Reshaping a nanobody against a WYL domain protein

A tryptophan sits on a strand of our target, a WYL domain-containing protein from an Acidobacteriota bacterium, offering a broad ring system and an NH that can donate a hydrogen bond. Around it lie several small or greasy side chains, with an arginine to one side and a loop bearing a glutamate to the other. The binder is a 117-residue nanobody. Nothing here has been tested at the bench: the structures and every effect on binding come from a model.

The target sequence: MVDAMELQSACDASLRFAIENKRLVCFLYNSKWRVAEPHDYGVKHGASRLLVYQVRGESSGIVRGWKLLDTAKIDQLAVLEATFRGTRGRPDQHHIHWDELFARVR

The starting nanobody: QVQLQESGGGLVQPGGSLRLSCAASGFTFSVLFYRWYRQAPGEEREFVAFITSDGSTTNYADSVKGRFTISRDNGKNTLYLQMNSLKPEDTAVYFCVASSLRPPDSWGQGTQVTVSS

In silico complex, binder last:
């Protein structure tokens, strides 16, 4: 009872819902607003983490791509009405190992 | 291209209320979410409030939580900021901001709110 719940994100319900319903999410991370597809949510290396495909950021740098986020650093999370198609590409070397997986987009 | 026009700012006494409006026009169907920001003289822009385009989720900066309410009128492409229990530190130019998948964000021109005796 204690271990899995102790490692769940404060945003747990919203992340599960967004992943299960293939909804885009918007949030602050390192003081920058991001829009992303939430793909995997779970525990990795002793912390709650979220694997996203980022589709928009605020900076002029490389903004699209896979990001593995520390959920404790996610602020102002919102589940958007817009959806995405689901998992990307083939399940191969882009998959990461999870210590415990709470949700994964199909 | 989304165009935004704020209104409703003005001078108000501490403890008073104001309702800001933001009329959105143009490619509004592309907007994912809206925000209110504010900027006091000599300071950086500060996040105030957030609403998803469908109105289902709202978020607030801690400094305004419980006093300010963001909302949308789906029929008019208008968003609002109801500001209650105003304090002198709320004095700023208030901007509405529309965000779509493609940057940059669309910003309004701003409306001045002054809270002073």
């Amino acid at each position: 009872m204690v271990d899995a719940m102790e490692l769940q994100s404060a945003c747990d319900a919203s992340l599960r819902f967004a992943i299960e319903n293939k909804r885009l999410v918007c949030f602050l991370y390192n003081s920058k607003w991001r829009v992303a597809e939430p793909h995997d949510y779970g525990v990795k290396h002793g912390a709650s983490r979220l694997l996203v495909y980022q589709v928009r950021g605020e900076s002029s740098g490389i903004v699209r791509g896979w990001k593995l986020l520390d959920t404790a650093k996610i602020d102002q999370l919102a589940v958007l009405e817009a959806t995405f198609r689901g998992t990307r590409g083939r399940p191969d070397q882009h998959h990461i190992h999870w210590d415990e997986l709470f949700a994964r987009v199909r | 291209q989304v165009q935004l026009q704020e209104s409703g700012g003005g001078l108000v006494q501490p403890g008073g209320s104001l309702r800001l409006s933001c009329a959105a026009s143009g490619f509004t169907f592309s907007v994912l979410f809206y925000r209110w920001y504010r900027q006091a003289p000599g300071e950086e822009r500060e996040f105030v409030a957030f609403i998803t385009s469908d109105g289902s989720t709202t978020n607030y900066a801690d400094s305004v939580k419980g006093r300010f309410t963001i909302s949308r009128d789906n029929g008019k492409n208008t968003l609002y900021l109801q500001m209650n229990s105003l304090k002198p530190e709320d004095t700023a130019v208030y901007f509405c901001v529309a965000s779509s998948l493609r940057p940059p964000d669309s910003w309004g021109q701003g409306t001045q709110v002054t809270v002073s005796s």

Both chains are numbered sequentially, with no antibody scheme. The tryptophan is the target's W33, and the nanobody surrounds it with R35 from CDR1, F50 from CDR2 and the framework residues Y37 and F47, with Y37 making a hydrogen bond. CDR1 also covers the target's C26, V35 and L80, CDR2 runs along its loop from Q76 to E81, and CDR3 meets its R56. Each step makes a few changes to the nanobody and is judged against the template, the best design so far.

We begin in CDR2 with T57N and N59K, and predicted binding is essentially unchanged. The new N57 rests against the target's A78 as the threonine did. K59 still lies along the target's Q76 and hydrogen bonds to the L77 backbone, though the bond to the Q76 backbone is gone. Both positions seem to accept another polar side chain, but with nothing gained, the starting design remains the template.

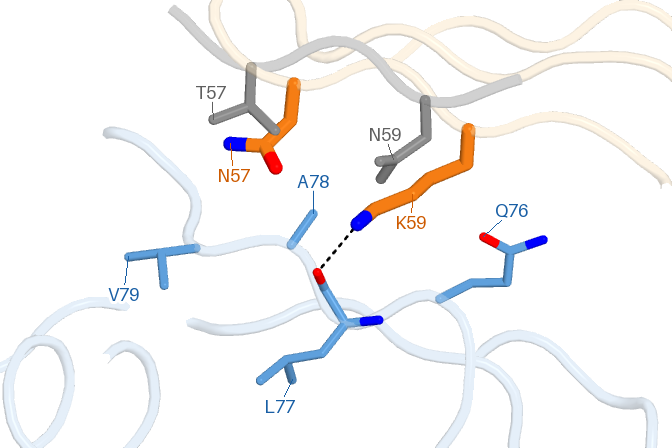
N59K and T57N beside the target's Q76, L77, A78 and V79, with old side chains in gray, new ones in orange and target residues in blue. Throughout, dashed lines are the polar contacts of just the one model drawn; the description keeps to bonds found in a majority of the models.

Next come F33Y in CDR1 and S99R in CDR3, which are expected to reduce affinity sharply. The model cannot place this variant with confidence, so only the old contacts can guide us. The nanobody's F33 sits on the target's C26, V35 and L80, a nonpolar patch where a hydroxyl may find no partner. S99 grazes the target's R56, so an arginine there could set two positive charges together. Both changes are dropped.

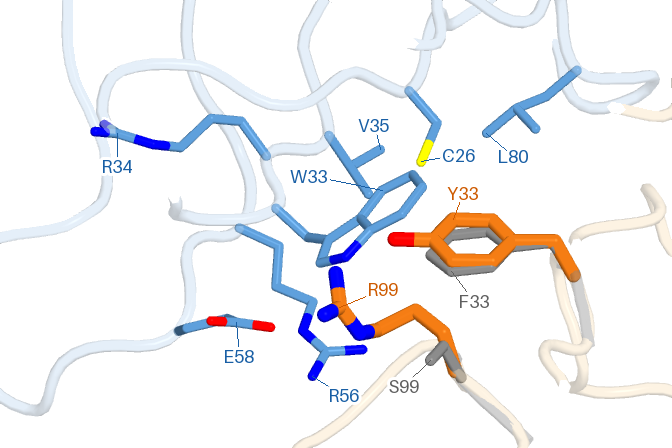
F33Y and S99R overlaid on the template's pose, near the target's C26, V35, R56 and L80.

With T52A, N59Q and S99D, predicted affinity decreases steeply, and again no reliable complex emerges. In the template, T52 of CDR2 only brushes the target's A78 to L80, while N59 hydrogen bonds to the backbone of Q76 and L77. Glutamine might misplace that amide, although lysine was tolerated here. An aspartate near the target's R56 looks attractive on paper, but it does not rescue this combination.

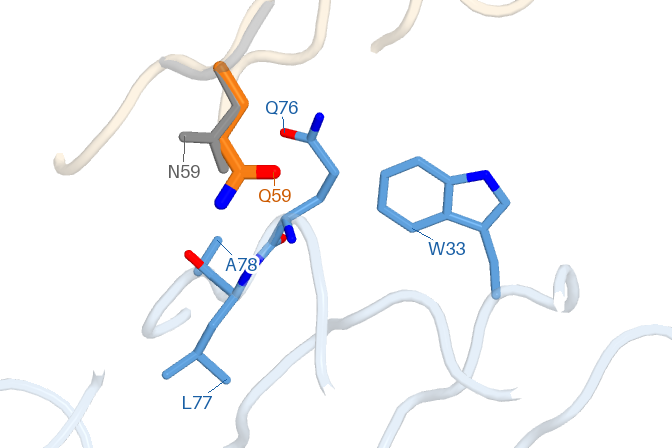
N59Q superimposed on the template's pose, with the target's W33, Q76, L77 and A78.

L32I, S100G and L101I together are predicted to diminish binding greatly, leaving the pose uncertain. The nanobody's L32 leans on the target's L80, and L101 lightly touches its L24, V35, V55 and R56. Isoleucine is just as greasy but branches closer to the backbone, so it may fit differently. Glycine could also loosen CDR3 where the S100 backbone hydrogen bonds to the target's R56. The template stays.

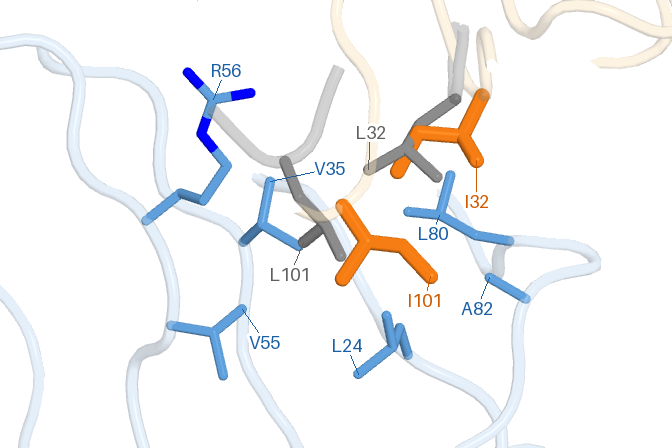
L101I and L32I among the target's L24, V35, V55, R56, L80 and A82.

The next step combines F33N, R35I and D105P, and predicted binding is much reduced. There is no trustworthy structure, but three contacts are at stake: the nanobody's F33 ring on the nonpolar patch, its R35 against the target's W33, and the salt bridge from D105 in CDR3 to the target's R56. Asparagine is a poor substitute for a hydrophobic ring, and proline cannot pair with a charge.

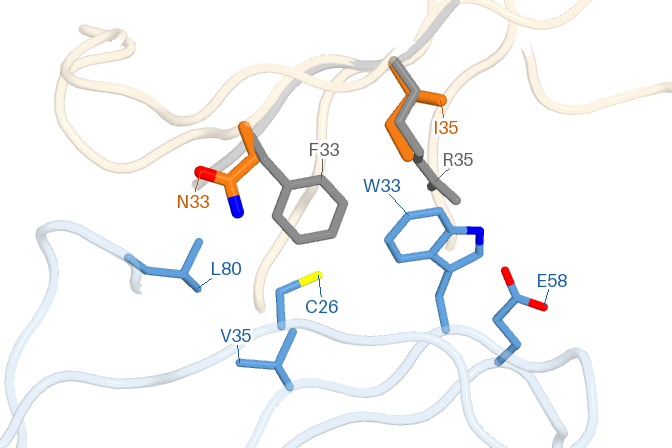
F33N and R35I placed on the template's pose, near the target's C26, W33, V35 and L80.

Trying F33I, F50I and P103D brings a large decrease in predicted affinity, with no dependable docking. The two phenylalanines both reach the target's C26, and F50 also touches W33 and A78. Isoleucines keep the nonpolar character but probably cover less of this surface. In CDR3, P103 lies against the target's R56, and aspartate would give up its rigid ring.

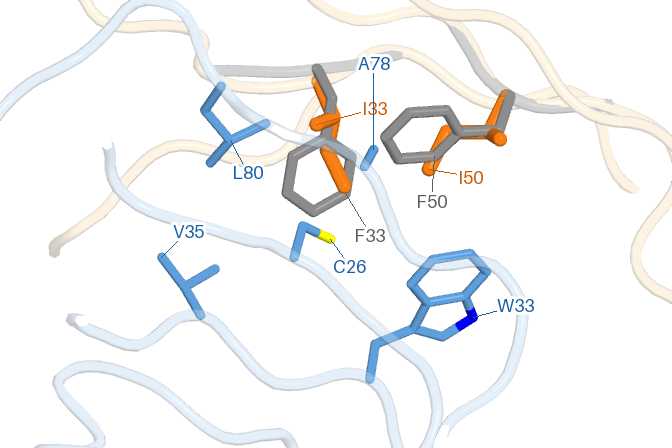
F50I and F33I overlaid on the template's pose, with the target's C26, W33, V35, A78 and L80.

S99N and R102D, both in CDR3, are expected to reduce affinity substantially. N99 loses the serine's faint contact with the target's R56, while D102 gains only a faint one where the arginine had no stable contact. Farther away, the framework loses the hydrogen bonds from Y37 to the target's W33 and from Y60 to its Q76. This suggests that altering CDR3 can shift how the whole nanobody sits.

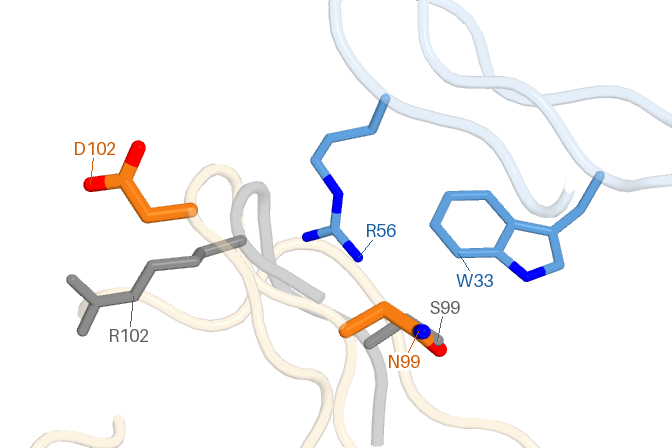
R102D and S99N with the target's W33 and R56.

For L32G, F50Y and S100G, predicted binding is far weaker and the model settles on no clear arrangement. Glycine removes the side chain that met the target's L80, and tyrosine adds a hydroxyl to a ring lying among its C26, W33 and A78. S100G appears in a second large loss, though again in company, so its share is unknown.

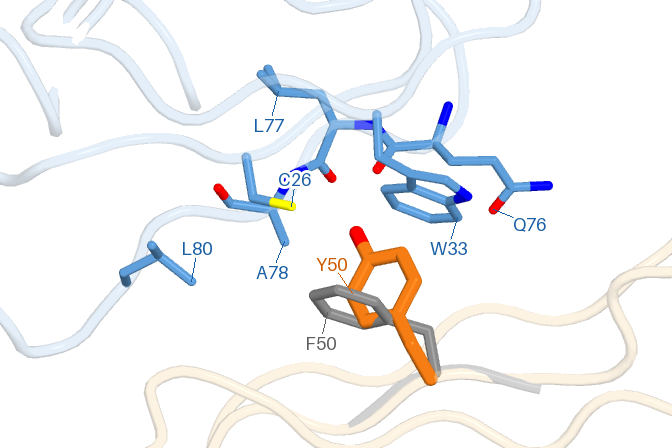
F50Y superimposed on the template's pose, near the target's C26, W33, A78 and L80.

Pairing F33Y with D105L is predicted to diminish binding markedly. The pose is too uncertain to read, but leucine cannot make the aspartate's salt bridge to the target's R56, and tyrosine again brings a polar group to the patch around C26. Either could be responsible, and neither is kept.

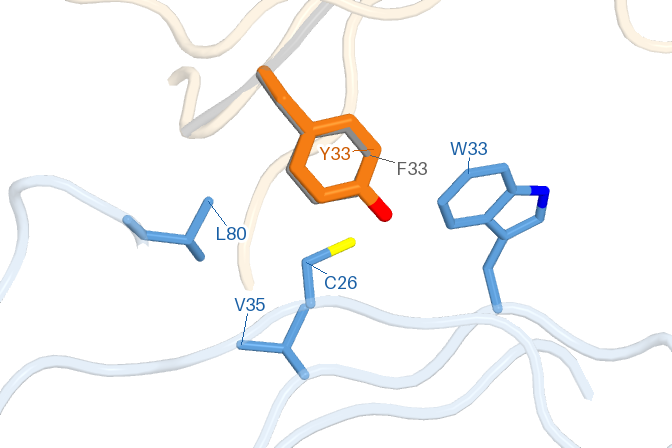
F33Y on the template's pose, beside the target's C26, W33, V35 and L80.

Back in CDR2, T52L and D54R lower predicted affinity considerably. The template's D54 sits close to the target's E81, acid beside acid, so reversing the charge might seem an obvious repair. Yet R54 merely rests against E81 without forming a salt bridge, and L52 touches A78 to L80 as lightly as threonine did. The nanobody's P103 also loses contact with the target's R56. These modest differences do not fully explain the drop.

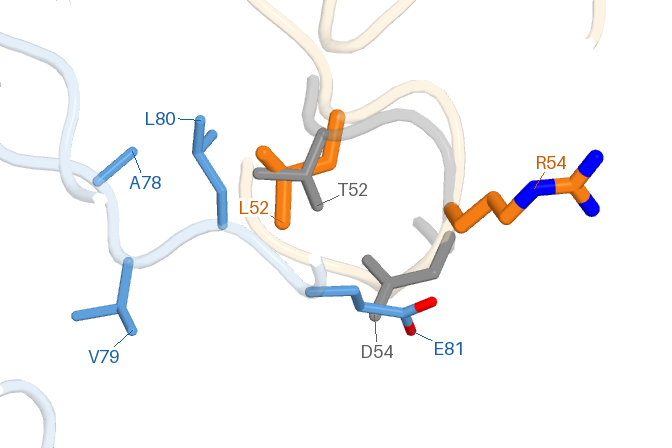
T52L and D54R along the target's A78, V79, L80 and E81.

T52W and D105W introduce two tryptophans, and predicted binding is heavily reduced, with no convincing pose. The light contact between T52 and the target's loop need not mean there is room for so large a ring. At the nanobody's position 105, the salt bridge to the target's R56 is once more given up.

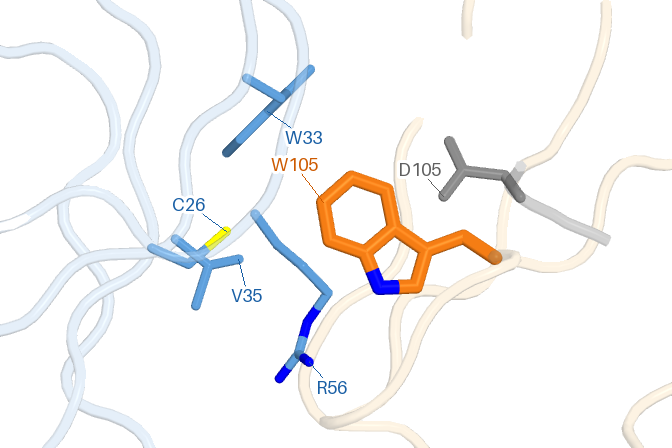
D105W with the target's C26, W33, V35 and R56.

The following step brings F50M, D54Y and S100W, a set that is expected to enhance affinity. Y54 removes the acid beside the target's E81, lies against that residue and adds a backbone hydrogen bond to it. The nanobody's T52 and the backbone of S53 now hydrogen bond to E81 as well. M50 keeps the target's W33 and A78 but lets go of C26, while the nanobody's F33 gains contact with W33. W100 makes the same backbone bond to the target's R56 as serine did.

A closer fit of CDR2 around the glutamate is the likeliest explanation, though no single change can take the credit. Charge relief alone seems insufficient, since the D54R variant also removed the acid. All three changes enter the template.

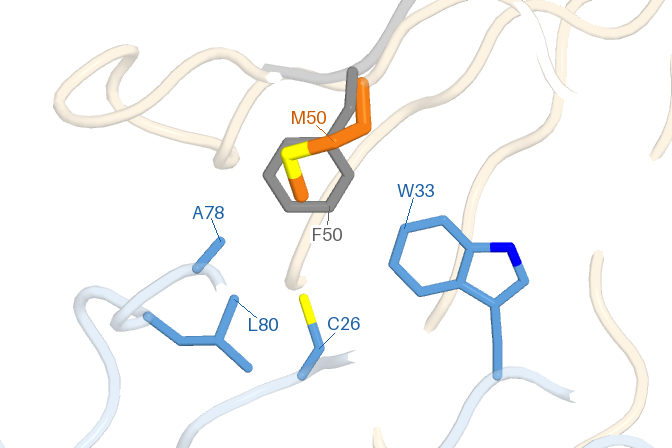
F50M among the target's C26, W33, A78 and L80.

On this template we make S53K and W100S, and predicted binding is improved. K53 keeps the backbone hydrogen bond to the target's E81, and the nanobody's S56 now lies against E81 too, while M50 slips off the target's W33. The lysine forms no salt bridge, but a positive charge near the glutamate may help. Restoring S100 preserves the backbone bond to the target's R56, suggesting that the tryptophan was dispensable. Both changes are carried forward.

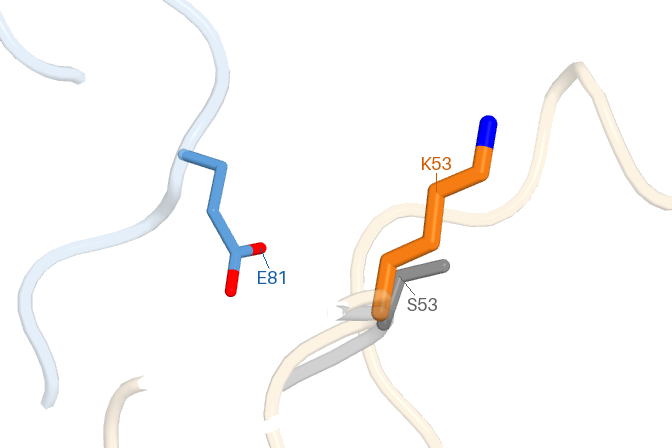
S53K next to the target's E81.

G55D and S99F are predicted to diminish binding severely, and the variant cannot be positioned reliably. In the template, G55 of CDR2 hydrogen bonds to the target's E81 through its backbone. Aspartate would bring an acid back to that spot and may strain a turn that suits glycine. Phenylalanine adds considerable bulk where the nanobody's S99 just reaches the target's R56.

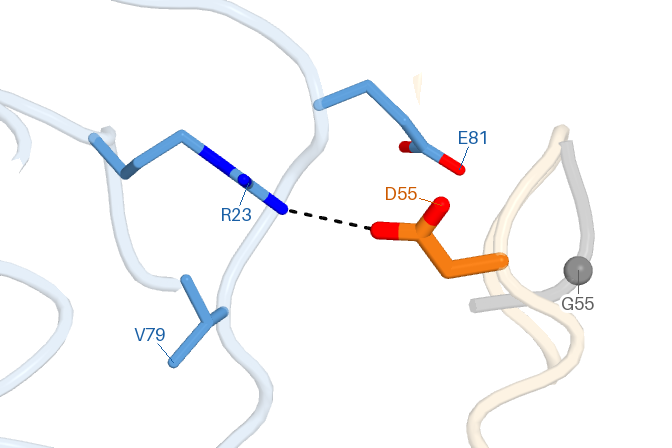
G55D near the target's R23, V79 and E81.

With T52N, N59A and R102F, predicted affinity falls a long way and the binding mode is unresolved. T52 now both touches the target's L80 and hydrogen bonds to E81, a double role that asparagine may not reproduce. Alanine cannot make side-chain hydrogen bonds to the target's backbone at Q76 and L77. The nanobody's R102 only skims the target's R56, so its part is hard to judge.

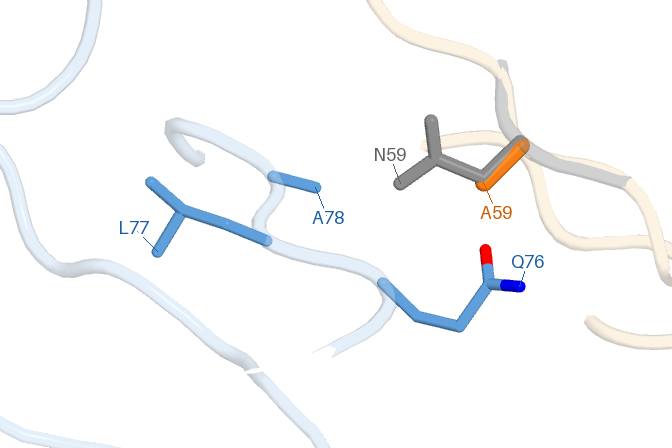
N59A overlaid on the template's pose, with the target's Q76, L77 and A78.

L32N and S99E are expected to reduce affinity by a wide margin. Locally the variant looks good: N32 still meets the target's L80, and E99 touches its V35 and forms a salt bridge with R56. The nanobody's R35 gains another with the target's E58, and M50 returns to W33. But T52 loses the target's L80 and E81, and K53 loses its bond to E81. The new salt bridges apparently cannot make up for a loosened CDR2, so the template stands.

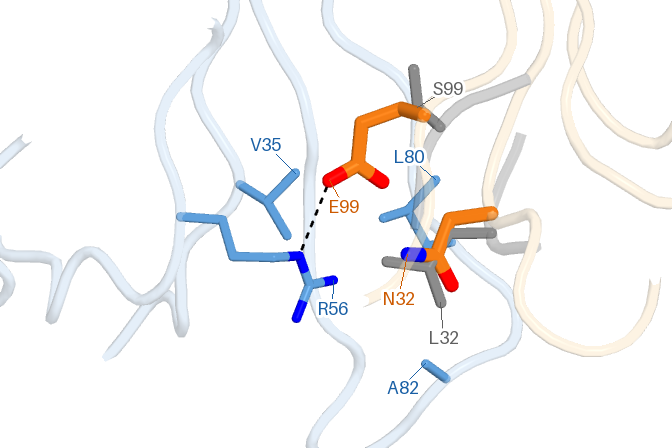
L32N and S99E with the target's V35, R56, L80 and A82.

After F33I and P103E, predicted binding is strongly reduced. The phenylalanine spanned the target's C26, W33 and L80, whereas isoleucine reaches only C26. E103 hardly meets the target's R56 despite its opposite charge. The hydrogen bonds from the nanobody's Y37 to W33 and from K53 to E81 also disappear, consistent with the ring or the proline helping to seat the wider interface.

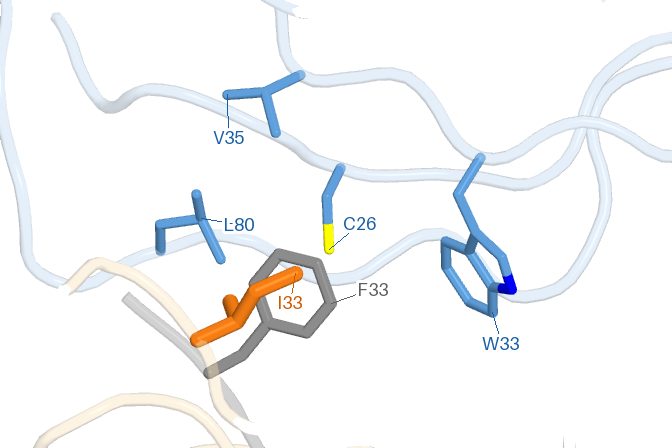
F33I beside the target's C26, W33, V35 and L80.

Y54W, G55N and P103K produce a large decrease in predicted affinity. W54 lies on the target's L80 instead of E81, N55 only brushes A78, and the nanobody's positions 52 to 55 all lose their hydrogen bonds to E81. T52 also leaves L80. In return, K103 makes a backbone bond to the target's R56, L101 settles against L24 and M50 regains W33. Once again, gains elsewhere do not seem to pay for releasing the glutamate.

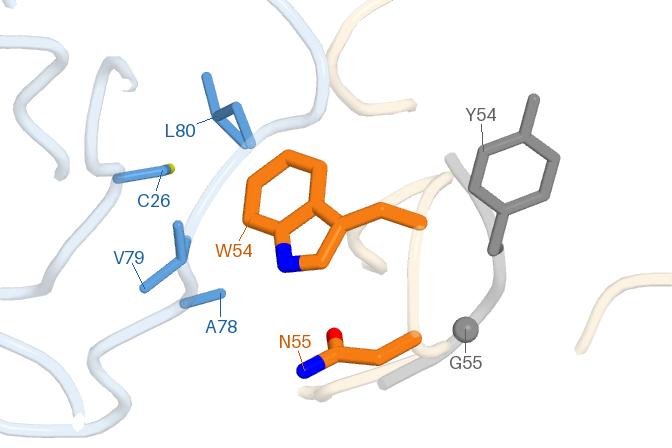
Y54W and G55N near the target's C26, A78, V79 and L80, with the template laid onto the variant's pose.

The best design overall is therefore the template carrying F50M, S53K and D54Y. Its predicted binding is far better than that of the start, and its interface is modelled with confidence.

Its sequence: QVQLQESGGGLVQPGGSLRLSCAASGFTFSVLFYRWYRQAPGEEREFVAMITKYGSTTNYADSVKGRFTISRDNGKNTLYLQMNSLKPEDTAVYFCVASSLRPPDSWGQGTQVTVSS

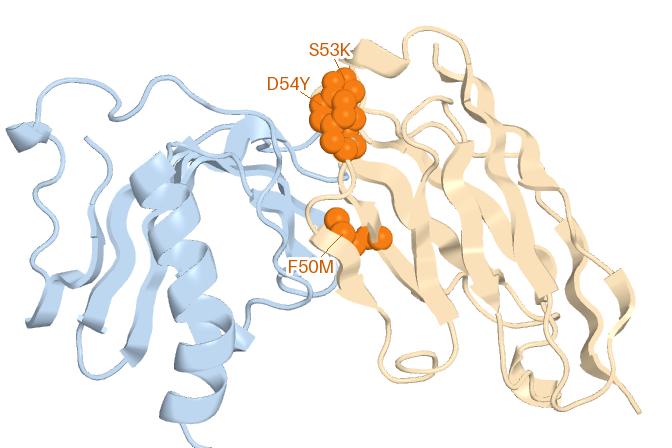
The final complex, with the target in pale blue, the nanobody in pale orange and the side chains that differ from the start as orange spheres.

So what does this target want? The predictions favor a CDR2 that wraps the target's E81 in hydrogen bonds, from T52, the backbone of positions 53 to 56 and the side chain of S56. The best version has lysine at 53, tyrosine at 54 and glycine at 55, with no acid facing the glutamate. Nearby, flexible, nonpolar M50 covers the target's A78, and a polar side chain at the nanobody's position 59, asparagine or lysine, bonds to the loop backbone.

Around the target's C26, W33 and L80, the predictions favor keeping the nanobody's F33 and L32 for hydrophobic cover, with R35, Y37 and F47 enclosing the tryptophan. At the target's R56, they favor the D105 salt bridge, P103 and the backbone bond from position 100, where serine is enough. Every variant that replaces the nanobody's L32, F33, T52, G55, S99, P103 or D105 has much lower predicted affinity, although each carries other changes too. Above all, the predictions argue against chasing extra contacts near the target's R56 at the cost of the hold on E81.